Researcher: This site on a putative nucleic acid binding protein from Rhodospirillales mixes acidic side chains, basic loops and a greasy helical patch. How does a nanobody satisfy all three?

Target: MRLVIDCNIFISAALTPAGTCRLALAEAVKNHEILLSEEILEEYREVANRKKFVAIRDRIHVLIEEVALRATFASAVSSGEIPGISDEDDAVYVIVAVNEGADAIVTGNTRHFTAPSYGSALVVSAREFLDMVGG

Starting nanobody: QVQLVESGGGLVQSGDSLRLSCTASGRSISTFFLGWYRQAPGKRRELVADIFFDGSTYYADSVKGRFTISRDNTKDTVYLQMNSLKPEDTAVYYCNADNYRKGLEYWGKGTQVTVSS

Folding the sequences together gives this model.
Amino acid sequence: MRLVIDCNIFISAALTPAGTCRLALAEAVKNHEILLSEEILEEYREVANRKKFVAIRDRIHVLIEEVALRATFASAVSSGEIPGISDEDDAVYVIVAVNEGADAIVTGNTRHFTAPSYGSALVVSAREFLDMVGG
Amino acid sequence: QVQLVESGGGLVQSGDSLRLSCTASGRSISTFFLGWYRQAPGKRRELVADIFFDGSTYYADSVKGRFTISRDNTKDTVYLQMNSLKPEDTAVYYCNADNYRKGLEYWGKGTQVTVSS
């Protein structure tokens, strides 16, 4: 599958190393194509460096850099053309997913995305992603 | 804006249990990173427990196995169940809500927990 991964997946994976989000990242890296952009990667790194996450910061960074090493980098067309406030943070994921024809956006918070899909991309939880590919 | 109001603090004896609650108003905190911190007199504020919106948790070593953090997003409420309390747990306990993407952080006024021997 071609995947866009929300930053909260990395936080949850670092908090729970044997949890569903960590398993989803491992599956994605091993068997799927992870779509990134510079804007998404920058958000991953900024969030990982927040003071709040000092106790798990190294774990988060390890996971981010493992994904970034294997990811396909998309050129975000007109990333500056969608000036949003809180929508801007979500908009970068949707832009990449639509522009690159992603199969899914994997997120710990599917309700934050206002639609169940964007173009070909389904908005799914880590558990839903694993169920789709583990079947 | 988000306002956080703690409740459930008090004076208890060593070995007792308490349950702290923290309710948010103003804005939903359903996507926030929530936590409990504590500060004893003359000490720095320290993390007690965190919970992410998907239920992922982190505990300080000093409370692991004794304290349980939980959340109810439908009530915008975070809880701390504190079992087997010790005098060393005596502190003001603060609720924290953090929008982890934007660095918007909110604190409660705190609730006193006092554990006598």
């Amino acid at each position: 599958m071609r995947l866009v991964i929300d930053c909260n997946i990395f936080i949850s994976a670092a908090l729970t190393p044997a949890g569903t989000c960590r398993l989803a990242l491992a599956e994605a890296v091993k068997n799927h194509e992870i779509l990134l952009s510079e804007e998404i990667l920058e958000e991953y790194r900024e969030v990982a460096n927040r003071k709040k996450f000092v106790a798990i910061r190294d774990r988060i960074h390890v996971l981010i850099e493992e994904v970034a090493l294997r990811a396909t980098f998309a050129s975000a067309v007109s990333s500056g053309e969608i000036p949003g406030i809180s929508d801007e943070d979500d908009a970068v994921y949707v832009i990449v997913a639509v522009n690159e024809g992603a199969d899914a956006i994997v997120t710990g918070n599917t309700r934050h995305f206002t639609a169940p899909s964007y173009g070909s991309a389904l908005v799914v939880s880590a558990r839903e992603f694993l169920d789709m590919v583990g079947g | 804006q988000v306002q956080l109001v703690e409740s459930g603090g008090g004076l208890v004896q060593s070995g007792d249990s308490l349950r702290l609650s923290c309710t948010a108003s103003g804005r939903s905190i359903s996507t926030f990173f929530l936590g409990w911190y504590r500060q004893a007199p003359g000490k720095r504020r320290e993390l007690v427990a965190d919970i992410f919106f998907d239920g992922s948790t982190y505990y300080a070593d000093s409370v692991k196995g004794r304290f349980t953090i939980s959340r109810d997003n439908t009530k915008d409420t975070v809880y701390l169940q504190m079992n087997s309390l010790k005098p060393e747990d005596t502190a003001v306990y603060y609720c924290n809500a953090d929008n982890y993407r934007k660095g918007l952080e909110y604190w409660g006024k705190g609730t006193q927990v006092t554990v006598s021997s």

Modeller: At the start, its CDR3 offers Arg101 to the target's acids and Asp98 to target Arg50, while aromatic rings cover target Ile11 and Leu15. Numbering is sequential along each chain, not by an antibody scheme. All structures and binding effects here are computed, not measured.

Researcher: What does the first step, Phe53Ile+Arg101Tyr in the nanobody, do?

Modeller: It is predicted to diminish binding sharply, leaving no reliable pose. In the parent, the best design so far, Phe53 lies against target Asn8, Gly108 and Asn109, and Arg101 forms salt bridges with target Asp6, Glu43 and Asp90. Neutral tyrosine cannot replace that charge, though either mutation could be responsible.

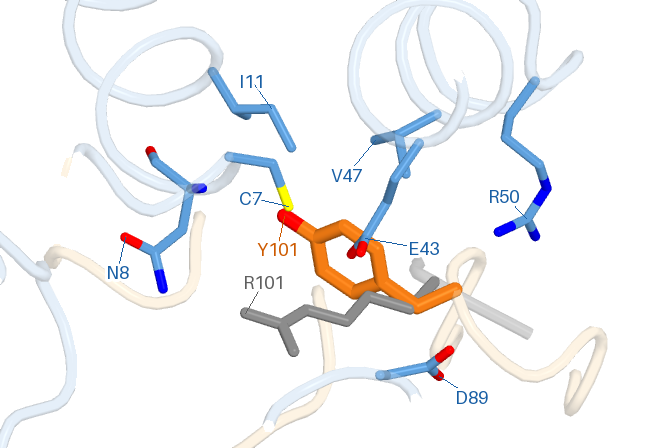
Arg101Tyr, overlaid on the parent's pose near target Glu43 and Asp89, with the old side chain gray, the new orange and target residues blue. Throughout, dashed lines are the polar contacts of just the one model drawn; a bond that most other predictions lack is treated as absent in the text.

Researcher: And Gly35Tyr+Asp98Glu?

Modeller: This is also predicted to diminish binding greatly, with no dependable pose. Binder Gly35 only grazes target Lys52, so a ring may not fit there. Glutamate keeps Asp98's charge, but its extra length could upset the salt bridge to target Arg50.

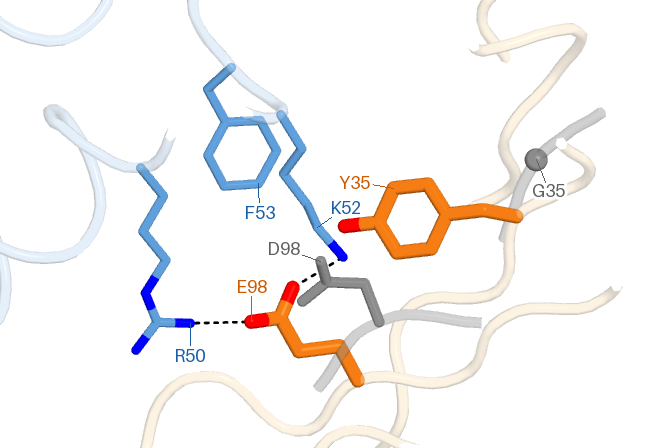
Asp98Glu and Gly35Tyr beside target Arg50, Lys52 and Phe53.

Researcher: What about Phe52Ile+Asp98Val?

Modeller: The pair is predicted to diminish binding severely, and its placement is uncertain. The binder gives up a CDR2 ring covering target Asn8, Ile11, Ser12 and Leu15, along with the charge that pairs with target Arg50.

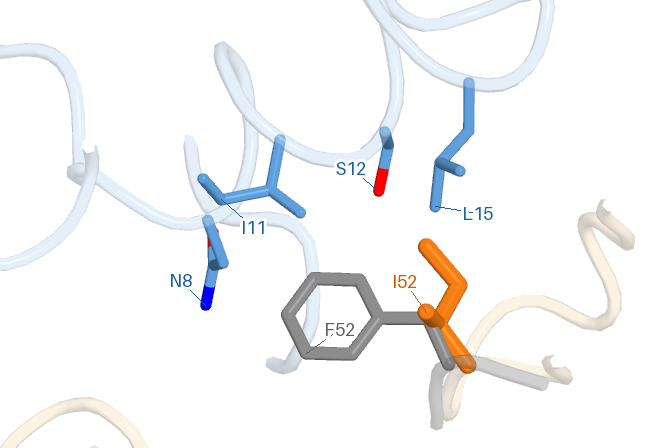
Phe52Ile beside target Asn8, Ile11, Ser12 and Leu15.

Researcher: How does Phe33Tyr+Lys102Arg fare?

Modeller: Predicted binding is essentially unchanged, so the parent stays. Binder Tyr33 keeps target Leu15, Lys52 and Phe53 but loses Ile11. Arg102 bridges to target Asp87 and Asp89, where lysine hardly reached Asp89. Added salt bridges need not bring a net gain.

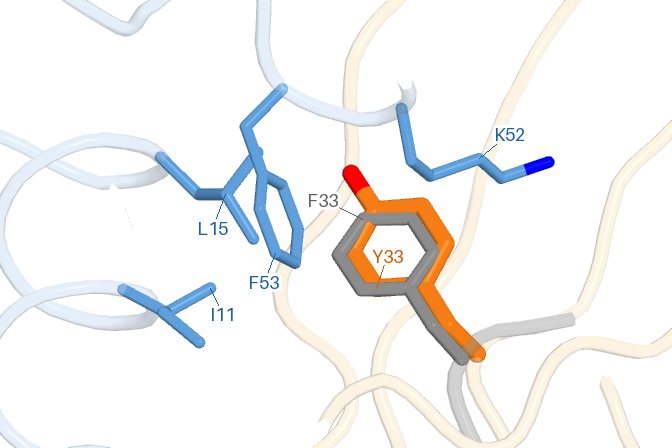
Phe33Tyr beside target Ile11, Leu15, Lys52 and Phe53.

Researcher: And Asp98Ile+Tyr100Val?

Modeller: They are predicted to diminish binding steeply, and no credible pose emerges. Besides losing Asp98's salt bridge, the binder loses a ring that hydrogen-bonds to target Asn8 and rests on target Ile11 and Phe53. Valine is probably too short to fill that space.

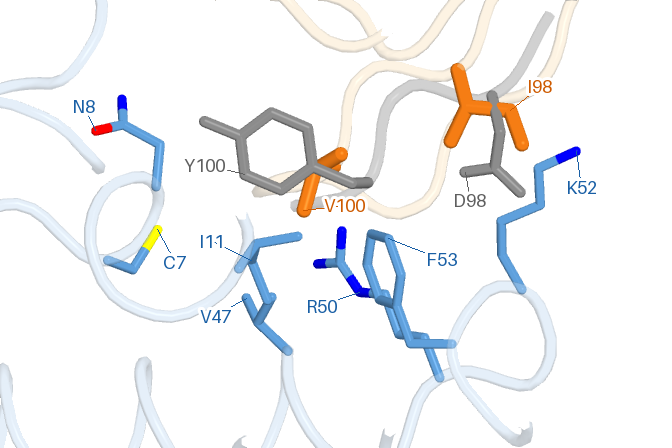
Tyr100Val and Asp98Ile near target Asn8, Ile11, Arg50 and Phe53.

Researcher: What comes of Asp50Met+Tyr100Phe?

Modeller: This step is predicted to boost binding and becomes the parent. Binder Met50, in CDR2, gives up a salt bridge to target Lys52 and brushes target Leu15 and Phe53. Phe100 loses tyrosine's hydrogen bonds but adds target Cys7 and Val47 to its packing, suggesting that this mostly nonpolar hollow suits a plain ring. The pose also shifts, bringing binder Thr31 and Phe33 to target Asn109, so neither mutation earns sole credit.

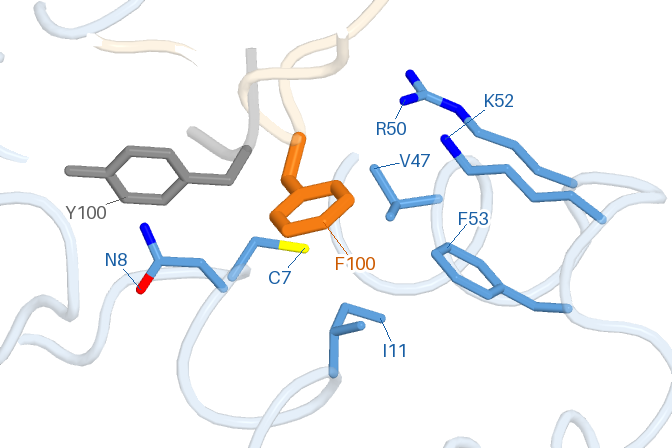
Tyr100Phe, with the old binder overlaid on the new pose, among target Cys7, Ile11, Val47 and Phe53.

Researcher: From that parent, what does Arg27Ile+Asp98Arg do?

Modeller: It is predicted to diminish binding drastically, with no trustworthy pose. Binder Arg27, in CDR1, pairs with target Asp87, and Asp98 now bridges both target Arg50 and Lys52. The mutations remove the first pairing and put a positive charge by the two bases, probably causing repulsion.

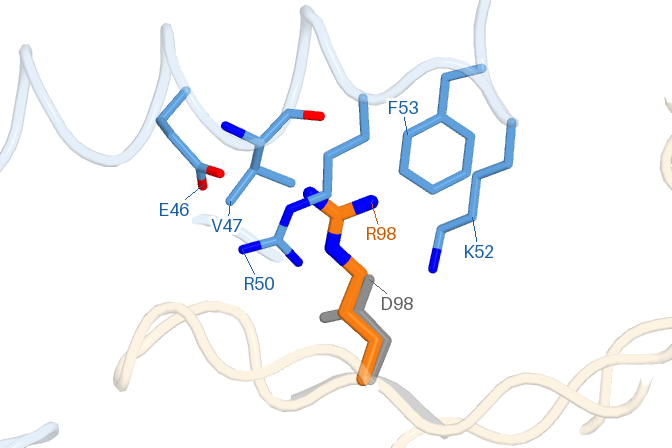
Asp98Arg, overlaid on the parent's pose, near target Arg50 and Lys52.

Researcher: And Arg27Tyr+Thr31Trp?

Modeller: These are predicted to diminish binding. Binder Tyr27 finds no lasting partner to replace target Asp87. Trp31 keeps the backbone hydrogen bond to target Asn109 but, despite its size, loses threonine's packing against target Arg111 and His112.

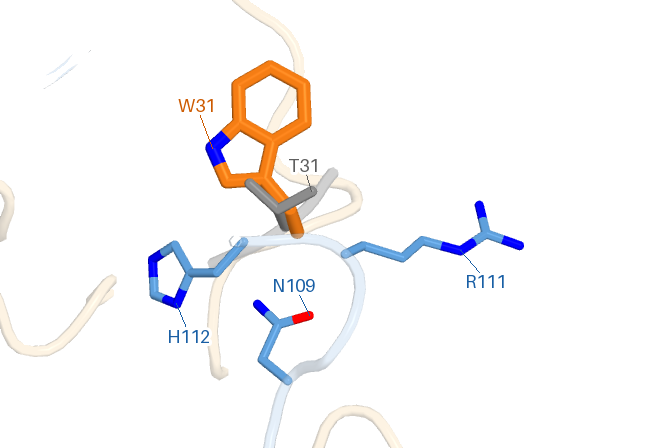
Thr31Trp beside target Asn109, Arg111 and His112.

Researcher: What about Phe52Leu+Tyr58Lys?

Modeller: The pair is predicted to boost binding and is carried forward. Binder Leu52 only skims target Leu15 and Thr16, where the ring lay against Ser12 and Leu15; Lys58 meets Leu15 as tyrosine did. Those contacts don't explain the gain. Smaller CDR2 side chains may let neighbours settle: binder Arg27 gains a salt bridge to target Asp89, Phe33 reaches target Leu15, and Phe53 reaches target Asn8, though other contacts go.

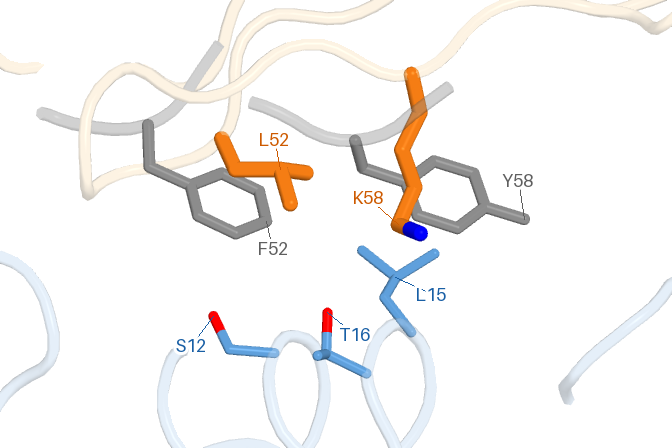
Phe52Leu and Tyr58Lys beside target Ser12, Leu15 and Thr16.

Researcher: How does Phe53Met+Asn99Thr compare?

Modeller: It is predicted to diminish binding relative to the new parent. Binder Met53 holds target Gly108 and Asn109 but loses Asn8, perhaps for lack of a broad ring face. Thr99 drops asparagine's hydrogen bond to target Asp89, and binder Arg27 loses that acid too.

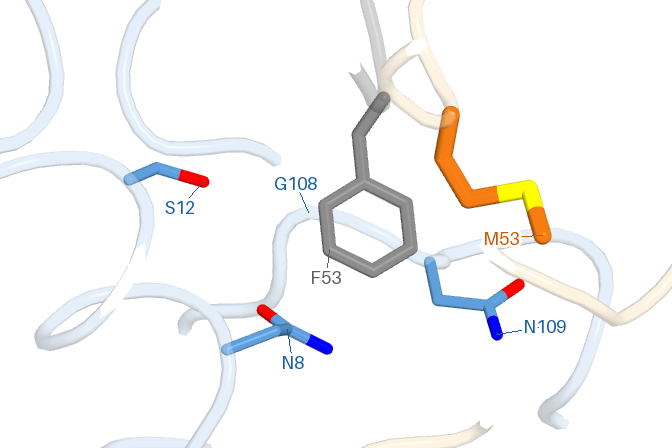
Phe53Met beside target Asn8, Gly108 and Asn109.

Researcher: And Asp98Ser+Leu104Lys?

Modeller: They are predicted to diminish binding heavily, leaving the pose unresolved. Binder Leu104 sits against target Asp89, where lysine looks plausible, but serine cannot form Asp98's salt bridges to target Arg50 and Lys52. The lost charge is the likelier cause.

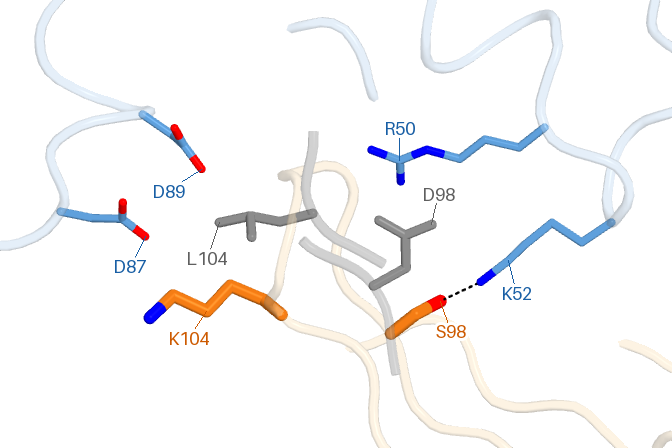
Asp98Ser and Leu104Lys near target Arg50, Lys52, Asp87 and Asp89.

Researcher: What happens with Asn96Gln+Gly103Pro?

Modeller: This step is predicted to diminish binding greatly, without a convincing pose. Binder Asn96 hydrogen-bonds to target Lys52, and glutamine may overshoot. Gly103 lies just within reach of target Glu46 and Arg50, and proline could distort CDR3 there.

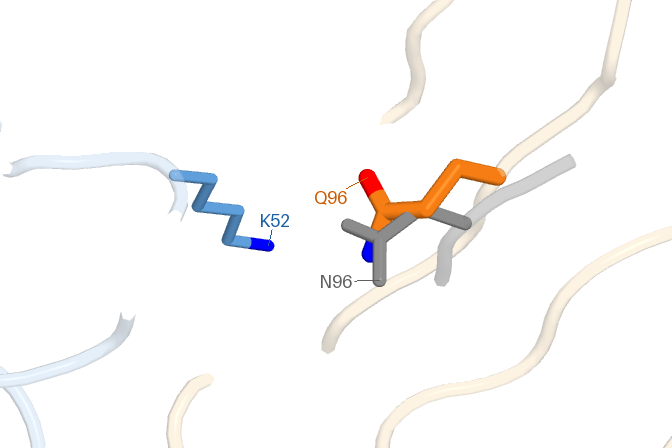
Asn96Gln beside target Lys52.

Researcher: And Thr31Leu+Phe100Tyr?

Modeller: Together they are predicted to diminish binding. Binder Leu31 still touches target Arg111, but its backbone hydrogen bond moves from target Asn109 to His112. Tyr100 loses target Cys7 without recovering a hydrogen bond to Asn8. That fits a preference for phenylalanine without isolating it.

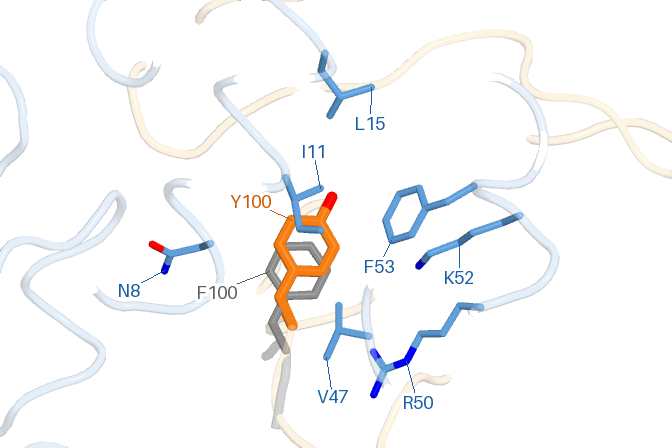
Phe100Tyr among target Asn8, Ile11, Val47 and Phe53.

Researcher: What does Thr31Gly+Asn99Tyr give?

Modeller: Predicted binding stays about level, and the parent is kept. Binder Gly31 loses side-chain packing but hydrogen-bonds through its backbone to target Asn109 and His112. Tyr99 trades target Asp89 for hydrogen bonds to Asp87 and Asp90 and leans on His112, possibly compensating.

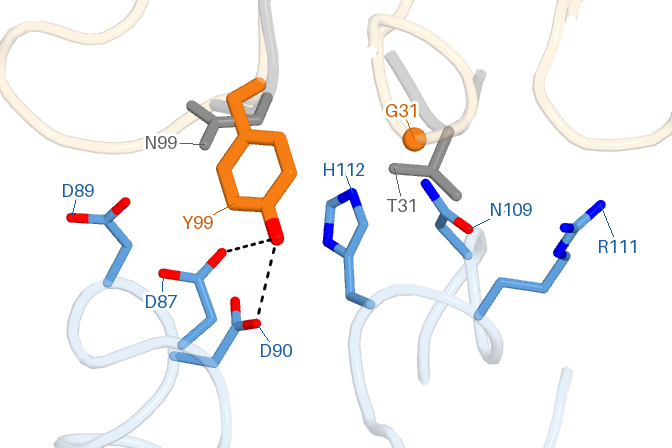
Asn99Tyr and Thr31Gly near target Asp87, Asp90, Asn109 and His112.

Researcher: And Thr31Asp+Glu105Gly?

Modeller: These are predicted to diminish binding sharply. Binder Asp31 loses the hydrogen bond to target Asn109 and scarcely meets that loop. Gly105 gives up glutamate's salt bridge to target Lys52 and most of its contact with Arg50, so two separate patches loosen.

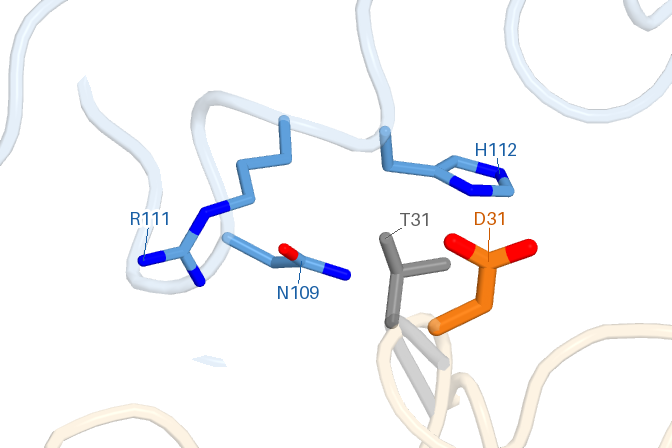
Thr31Asp beside target Asn109, Arg111 and His112.

Researcher: Which design is best overall?

Modeller: The one carrying Asp50Met+Phe52Leu+Tyr58Lys+Tyr100Phe. It is predicted to boost binding greatly over the start, with moderate confidence in its interface.

Final nanobody: QVQLVESGGGLVQSGDSLRLSCTASGRSISTFFLGWYRQAPGKRRELVAMILFDGSTKYADSVKGRFTISRDNTKDTVYLQMNSLKPEDTAVYYCNADNFRKGLEYWGKGTQVTVSS

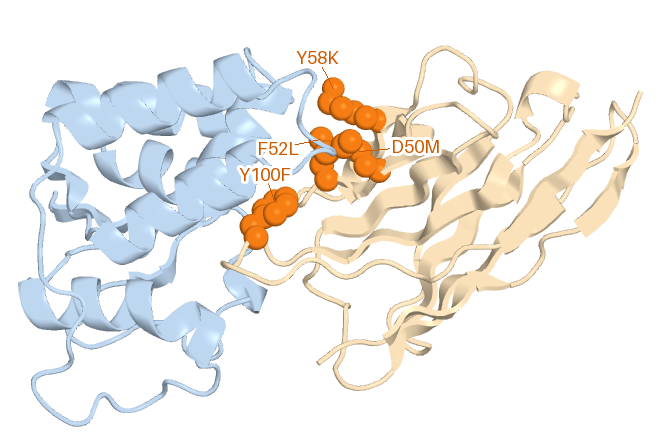
The final complex, with the target pale blue, the binder pale orange and side chains that differ from the start as orange spheres.

Researcher: So what does this target want from a binder?

Modeller: The predictions favor matched charges around a nonpolar ring, though paired mutations make each assignment an inference. Binder Arg101 serves target Asp6, Glu43 and Asp90, while Arg27 serves target Asp87 and Asp89. Binder Asp98 and Glu105 supply acids to the target's Arg50 and Lys52 loop, helped by Asn96's short amide. Binder Phe100 fills the hollow at target Cys7, Ile11, Val47 and Phe53.

Around that core, they favor a ring at binder position 53, a small residue at 31 whose backbone bonds to target Asn109, and nonaromatic side chains at 50, 52 and 58 near target Leu15. They argue against removing the charges at binder positions 27, 101 and 105, adding bulk at 35 or proline at 103, and above all replacing Asp98: every variant that does so, even with glutamate, is predicted to diminish binding sharply.